Researcher: A tryptophan on a helix marks our site on the target, a bacterial ParB/Sulfiredoxin domain-containing protein. The binder is a nanobody, numbered sequentially along its chain rather than by an antibody scheme.

Target: MLMSNPELPRLYTPGVVVRRSRLGVVNPETPISVYKDAAGNHALADGNHRSYKAWVLGIAGPERVVIGTIQKDVSQDPDFRPISDLRVIED

Starting nanobody: QVQLQESGGGLVQAGGSLRLSCAASGSVSSNLPMGWYRQAPGKLRELVAAINAADGTAYADSVKGRFTISRDNAKNTVYLQMNSLKAEDTAVYYCNALEFSGDFLYSYWGQGTQVTVSS

Modelled complex:
Amino acid sequence: MLMSNPELPRLYTPGVVVRRSRLGVVNPETPISVYKDAAGNHALADGNHRSYKAWVLGIAGPERVVIGTIQKDVSQDPDFRPISDLRVIED
Amino acid sequence: QVQLQESGGGLVQAGGSLRLSCAASGSVSSNLPMGWYRQAPGKLRELVAAINAADGTAYADSVKGRFTISRDNAKNTVYLQMNSLKAEDTAVYYCNALEFSGDFLYSYWGQGTQVTVSS
Repeated sequence: MLMSNPELPRLYTPGVVVRRSRLGVVNPETPISVYKDAAGNHALADGNHRSYKAWVLGIAGPERVVIGTIQKDVSQDPDFRPISDLRVIED
Repeated sequence: QVQLQESGGGLVQAGGSLRLSCAASGSVSSNLPMGWYRQAPGKLRELVAAINAADGTAYADSVKGRFTISRDNAKNTVYLQMNSLKAEDTAVYYCNALEFSGDFLYSYWGQGTQVTVSS
């Protein structure tokens, strides 16, 4: 492994995208909001652009603020995907 | 400005292997975040594999364990080694590179290379 990636927040898909114009201006270190499942995995509630930009730049992700819980096992649910799966749309 | 040139696509039997290449030229930066996407007829384009600026990698679940993305840092070239190919891997494969400069993100795409997996 060339570099150990931190565990990425998962997203409920489909339809979650990142906008190219927003990626240029967002601060990837601004804290993001997550839900926590019973196993301790995080699902992204807010901060898709920041999380994606952090991953792309190869830096540690932003601080995560847990704002609630989720009843599903995020790591096993195929509707939840890693942040790196987000599509970048042109605008 | 960055120009991307894909190569290595073709027709291959199920279970076979192919290696795709994507060379970036005209670029001012090394270690650009790069990735491979694919699009089958009637489907949305989907991420296959990506490599970030620190050589961290990510893969679609459908290709994990079968495909490997790698980079030749000296050549600004990214590869996709595709093993154990299946009919469902048939698609046009596109190379993408991202370049952050100031407050702007520049996104570059290749023209695509066809991969066809026969049974």

How do they meet?

Modeller: The binder's CDR2 loop sits against target residues Trp55 to Gly58, and CDR1 touches target Val56. CDR3 shares that helix and also reaches target Arg20, Leu23 and Val25. All structures and binding effects here are computed, not measured, and may be mistaken.

Researcher: What happens with Asn52Trp, in the binder's CDR2?

Modeller: It is predicted to weaken binding. The asparagine lies against target Trp55 and Val56 and hydrogen-bonds to the Trp55 backbone. The variant has no reliable pose, perhaps because a bulky ring cannot replace that short polar link.

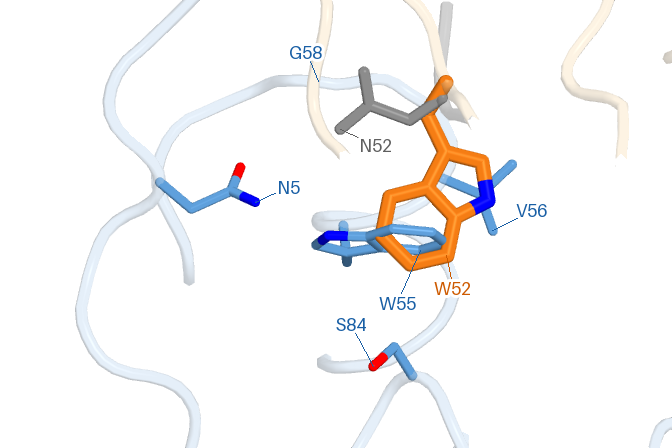
Asn52Trp laid onto the parent's pose, with the old side chain gray, the new one orange and target residues, including Trp55 and Val56, blue. Only one of the repeated predictions is pictured each time, with dashes for its possible hydrogen bonds; the text goes by what most predictions agree on, which may be fewer bonds.

Researcher: And Phe100Glu, in CDR3?

Modeller: The calculation disfavors it. The phenylalanine contacts target Leu23, Lys53, Val56 and Leu57, while glutamate leaves the binder's placement uncertain. A charge probably suits this largely nonpolar patch poorly, despite the lysine.

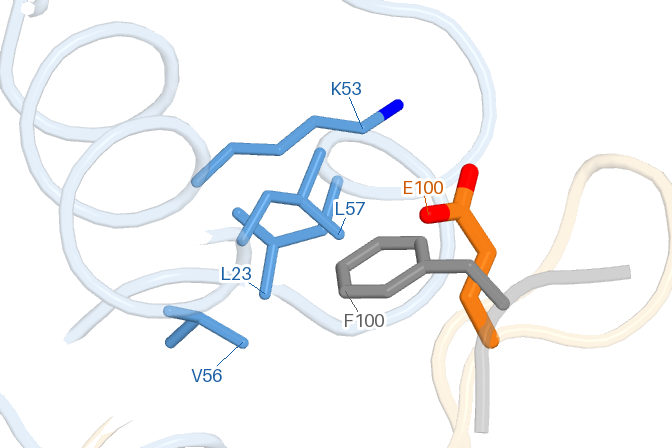
Phe100Glu with target Leu23, Lys53, Val56 and Leu57.

Researcher: How does Ala50Asp fare in CDR2?

Modeller: It is predicted to be deleterious. The alanine's methyl rests on target Trp55. No dependable pose emerges with aspartate, whose charge may be costly to bury against the ring.

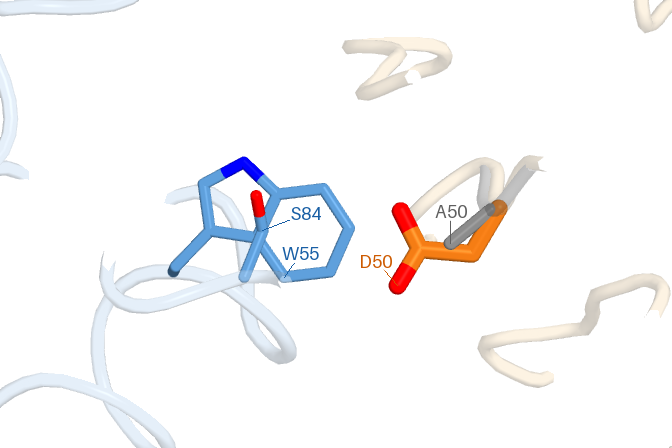
Ala50Asp laid onto the parent's pose, near target Trp55 and Ser84.

Researcher: What about Phe100Val?

Modeller: Binding is predicted to weaken, and the variant cannot be placed with confidence. Valine is nonpolar but presumably too small to cover the patch that phenylalanine spans, from target Leu23 to Leu57.

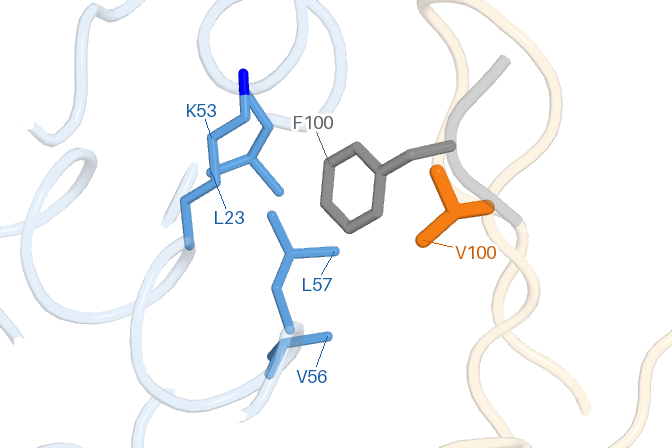
Phe100Val with target Leu23, Lys53, Val56 and Leu57.

Researcher: What does Asp103Ile do in CDR3?

Modeller: It is predicted to be neutral, so the parent stays. Aspartate rests against target Val25, whereas isoleucine only grazes Gly24 and Val25, apparently burying little of its nonpolar surface.

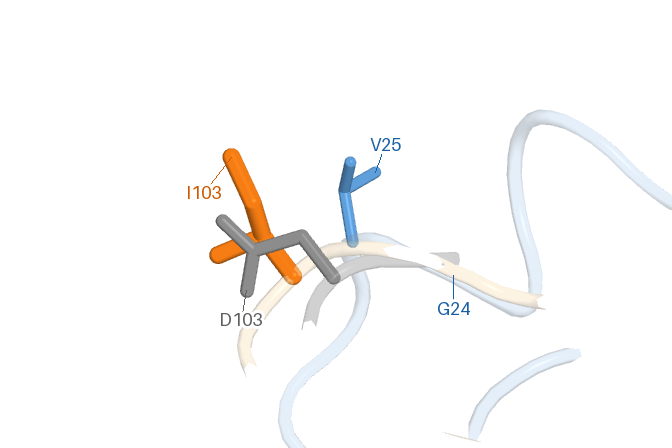
Asp103Ile beside target Gly24 and Val25.

Researcher: And Asp103Asn?

Modeller: Predicted binding is about the same. Asparagine brushes target Gly24 and Val25, and binder Leu98 loses contact with target Val56. The aspartate's charge seems dispensable.

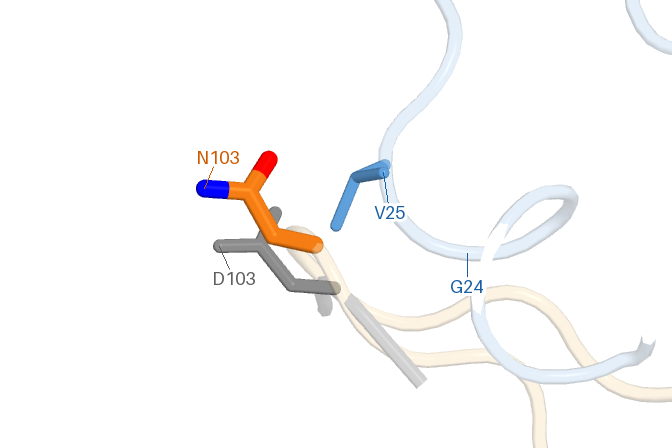
Asp103Asn beside target Gly24 and Val25.

Researcher: The next round brings Ile51Thr, in CDR2.

Modeller: That change is disfavored by the calculation. The isoleucine has no consistent target contact and the variant has no reliable pose, so contacts don't explain it. Isoleucine may support the loop from within.

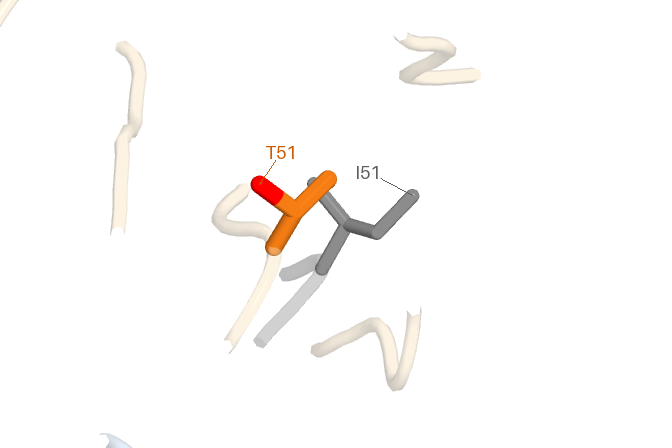
Ile51Thr, with no target residue close enough to draw.

Researcher: What comes of Asp103Thr?

Modeller: The prediction is neutral. Threonine trades the contact with target Val25 for a light touch on Gly24 and Val25. With three substitutions making little difference, this looks like a tolerant edge of the interface.

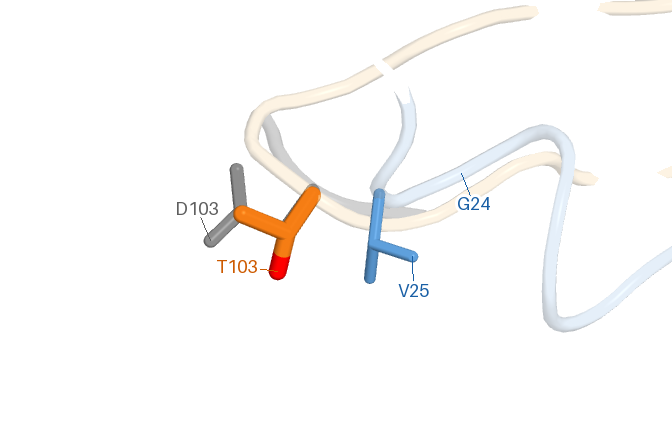
Asp103Thr beside target Gly24 and Val25.

Researcher: How about Asn52Arg?

Modeller: It is predicted to weaken binding, and the pose becomes uncertain. Arginine can donate hydrogen bonds, but is probably too long to reproduce the asparagine's bond to the backbone of target Trp55.

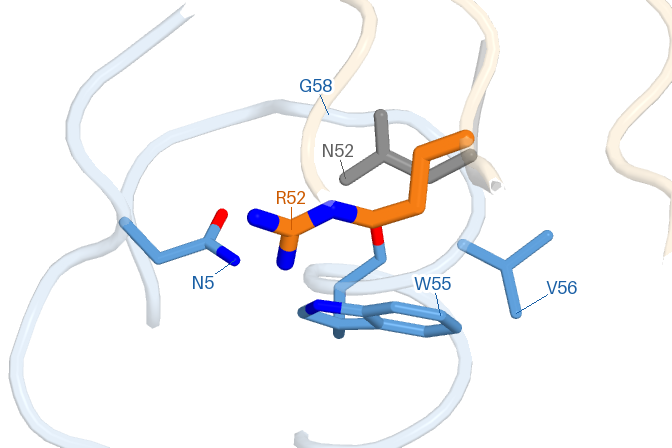
Asn52Arg laid onto the parent's pose, near target Trp55, Val56 and Gly58.

Researcher: And Leu105Phe, in CDR3?

Modeller: This is predicted to strengthen binding, and it becomes the parent. Phenylalanine keeps leucine's backbone hydrogen bond to target Arg20 and its packing against Arg20 and Leu23. It also reaches target Val88, a nonpolar contact that may contribute.

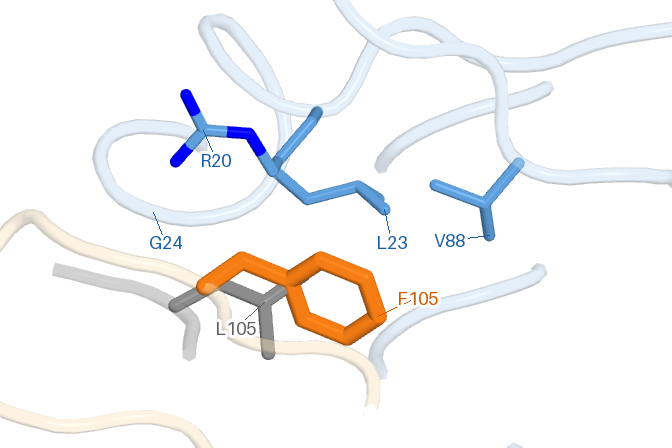
Leu105Phe with target Arg20, Leu23, Gly24 and Val88.

Researcher: What does Asp55Leu do in the binder's CDR2?

Modeller: It is predicted to be deleterious. The aspartate makes no lasting target contact, and leucine yields no trustworthy pose, leaving the cause unclear. An effect on the loop's shape is possible.

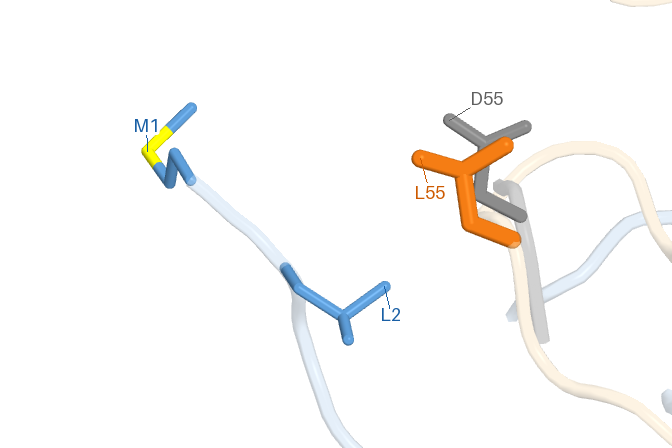
Asp55Leu near target Met1 and Leu2.

Researcher: How does Phe105Val compare with the parent?

Modeller: The calculation favors it, and valine is carried forward. It gives up target Val88 but retains the backbone bond to Arg20 and contact with Arg20 and Leu23. Elsewhere, binder Ser107 gains a hydrogen bond to target Glu90, while binder Leu98 loses target Val56. Both a larger and a smaller residue improve on leucine, so size alone is no explanation. Valine's branching may favor an extended backbone that positions its neighbors well.

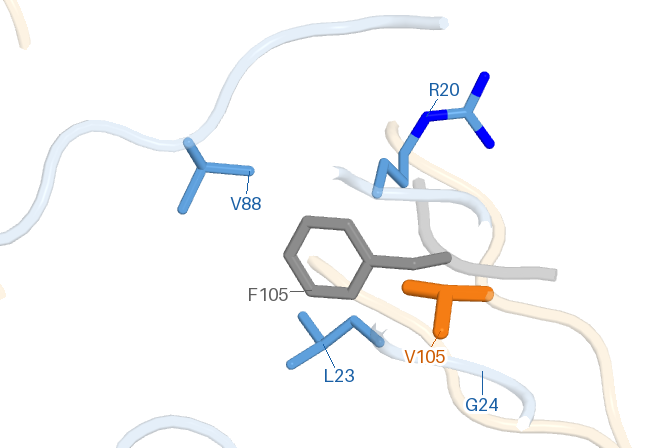
Phe105Val with target Arg20, Leu23, Gly24 and Val88.

Researcher: What about Asn52Tyr?

Modeller: Binding is predicted to weaken greatly, with no dependable pose. All three larger replacements lose ground, suggesting that a compact amide best fits against target Trp55 and Val56 while bonding to the backbone.

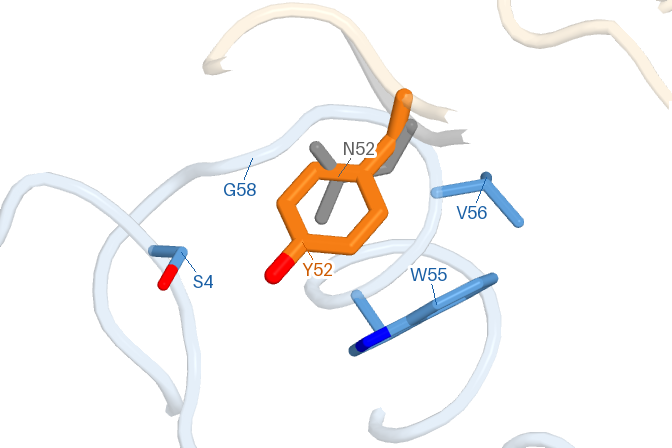
Asn52Tyr laid onto the parent's pose, near target Trp55, Val56 and Gly58.

Researcher: And Ala54Tyr, in the same loop?

Modeller: It is strongly disfavored by the calculation. Tyrosine keeps alanine's contact with target Gly58 and adds target Leu2. Binder Leu47 now meets target Asp85, but binder Asp61 also comes near that negative charge. The ring may shift the binder into a repulsive arrangement.

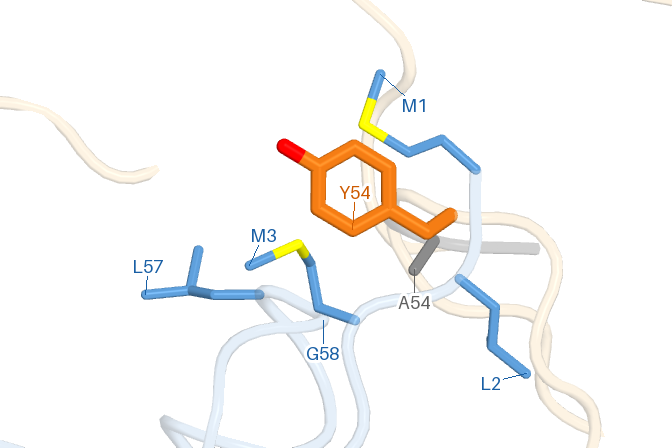
Ala54Tyr with target residues including Leu2, Leu57 and Gly58.

Researcher: What is the outcome for Phe100Leu?

Modeller: It is predicted to be highly deleterious. Leucine holds on to target Lys53 and Leu57 but loses Leu23 and Val56, and a new contact between binder Leu47 and target Asp85 does not compensate. Together with the glutamate and valine results, this suggests the patch prefers a broad aromatic ring.

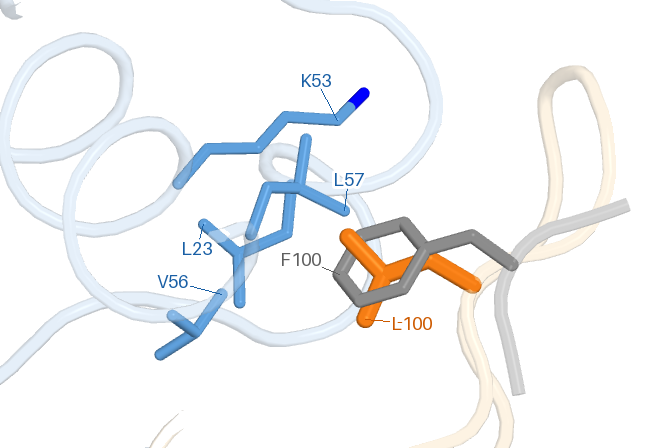
Phe100Leu with target Leu23, Lys53, Val56 and Leu57.

Researcher: How does Ala53Thr turn out, in CDR2?

Modeller: Weaker binding is predicted. Threonine preserves the backbone-to-backbone bond with target Val56 and the packing on Leu57, and adds a hydrogen bond to the Leu57 backbone. However, binder Ala54 loses target Gly58, so the extra bulk may unseat the loop.

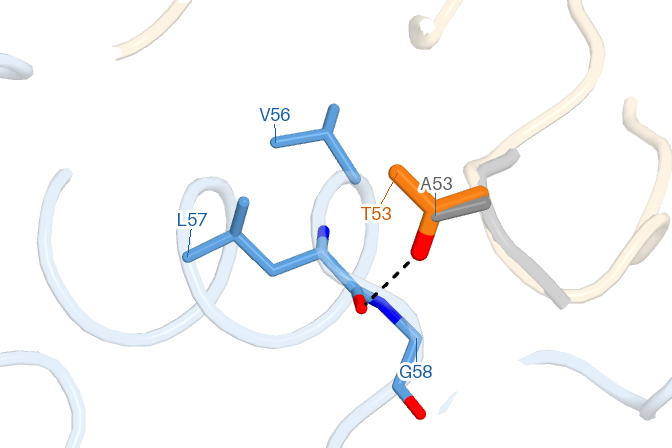
Ala53Thr with target Val56, Leu57 and Gly58.

Researcher: And Ala50Trp?

Modeller: The calculation disfavors it. Tryptophan touches target Val56 as well as the original Trp55, so the contacts alone don't account for the loss. Since aspartate is also disfavored, the space probably suits something small and nonpolar.

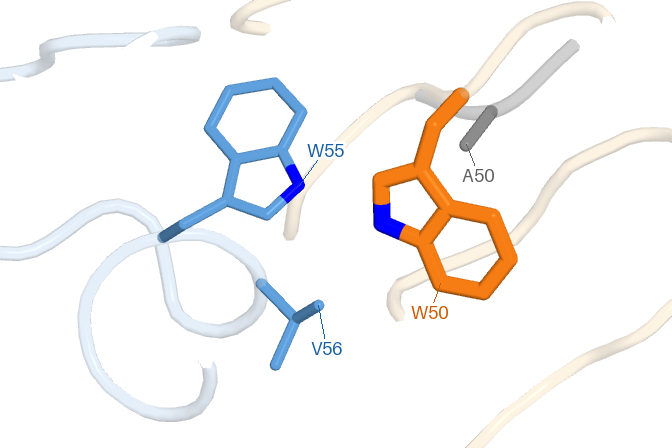
Ala50Trp with target Trp55 and Val56.

Researcher: What happens with Ser107Gln, in CDR3?

Modeller: It is predicted to strengthen binding greatly, and it becomes the parent. Like serine, glutamine hydrogen-bonds to target Glu90, but it also lies against target Val88 and bonds to that residue's backbone. Its longer reach plausibly lets it engage both, outweighing the lost contact between binder Phe100 and target Leu23.

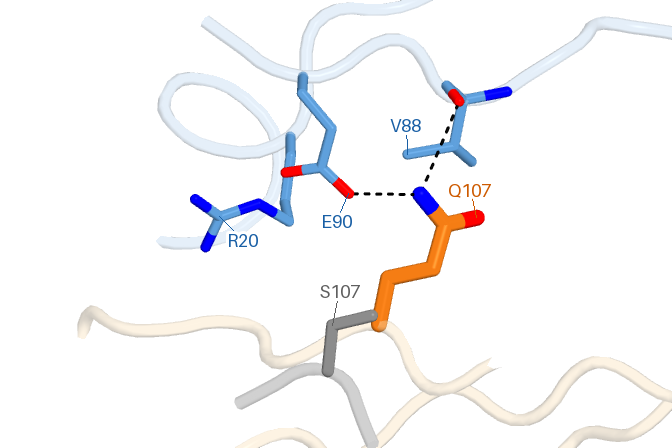
Ser107Gln with target Arg20, Val88 and Glu90.

Researcher: And Pro33Val, in CDR1?

Modeller: That change is predicted to be strongly deleterious. Both residues touch target Val56, so the contacts offer no explanation. Proline's constrained backbone may help hold the loop in shape.

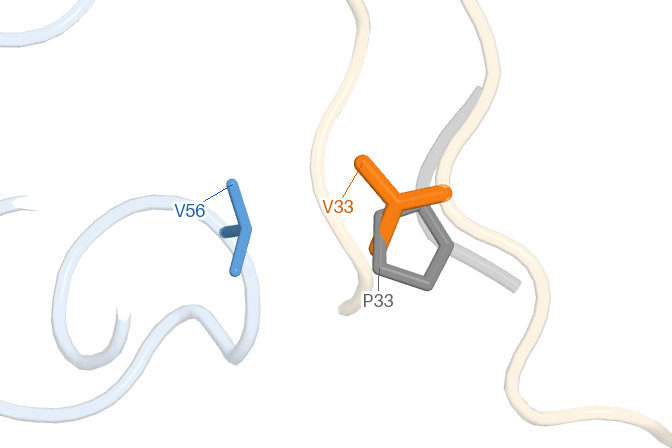
Pro33Val beside target Val56.

Researcher: Which design comes out best overall?

Modeller: The one carrying Leu105Val, reached by way of phenylalanine, and Ser107Gln. It is predicted to bind far more strongly than the start, with a confidently modelled interface. In it, binder Leu98 contacts target Tyr52 and Val88, and Leu47 in the binder's framework meets target Ser84.

Final nanobody: QVQLQESGGGLVQAGGSLRLSCAASGSVSSNLPMGWYRQAPGKLRELVAAINAADGTAYADSVKGRFTISRDNAKNTVYLQMNSLKAEDTAVYYCNALEFSGDFVYQYWGQGTQVTVSS

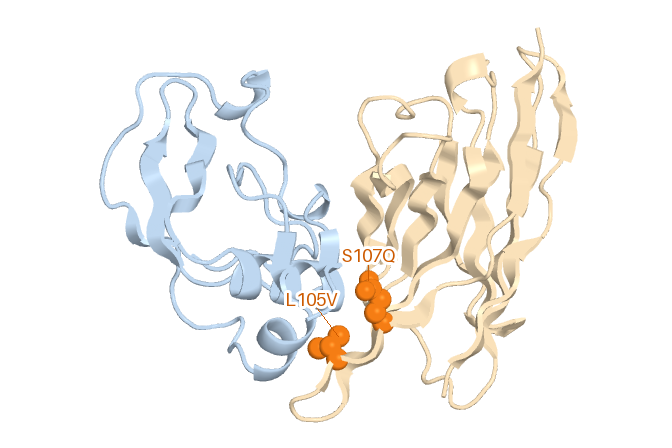
The whole final complex, with the target pale blue, the binder pale orange and side chains that differ from the start as orange spheres.

Researcher: So what does this target want from a binder?

Modeller: Around target Trp55 to Gly58, the predictions favor a compact CDR2, with alanines at binder positions 50, 53 and 54 and Asn52 bonding to the target backbone. On the same helix, they favor binder Pro33 against target Val56, and the aromatic ring of binder Phe100 across target Lys53, Val56 and Leu57.

Further along CDR3, they prefer valine at 105, beside target Arg20 and Leu23, and glutamine at 107, whose amide can reach target Val88 and Glu90. Binder position 103 accepts varied side chains.

The predictions argue against extra bulk at the CDR2 contacts, a negative charge at binder position 50 or 100, and a smaller side chain at 100. They also favor keeping binder Ile51 and Asp55, although neither steadily touches the target. Added contacts alone are a poor guide here, since larger residues at 50, 53 and 54 all make new ones and are still disfavored.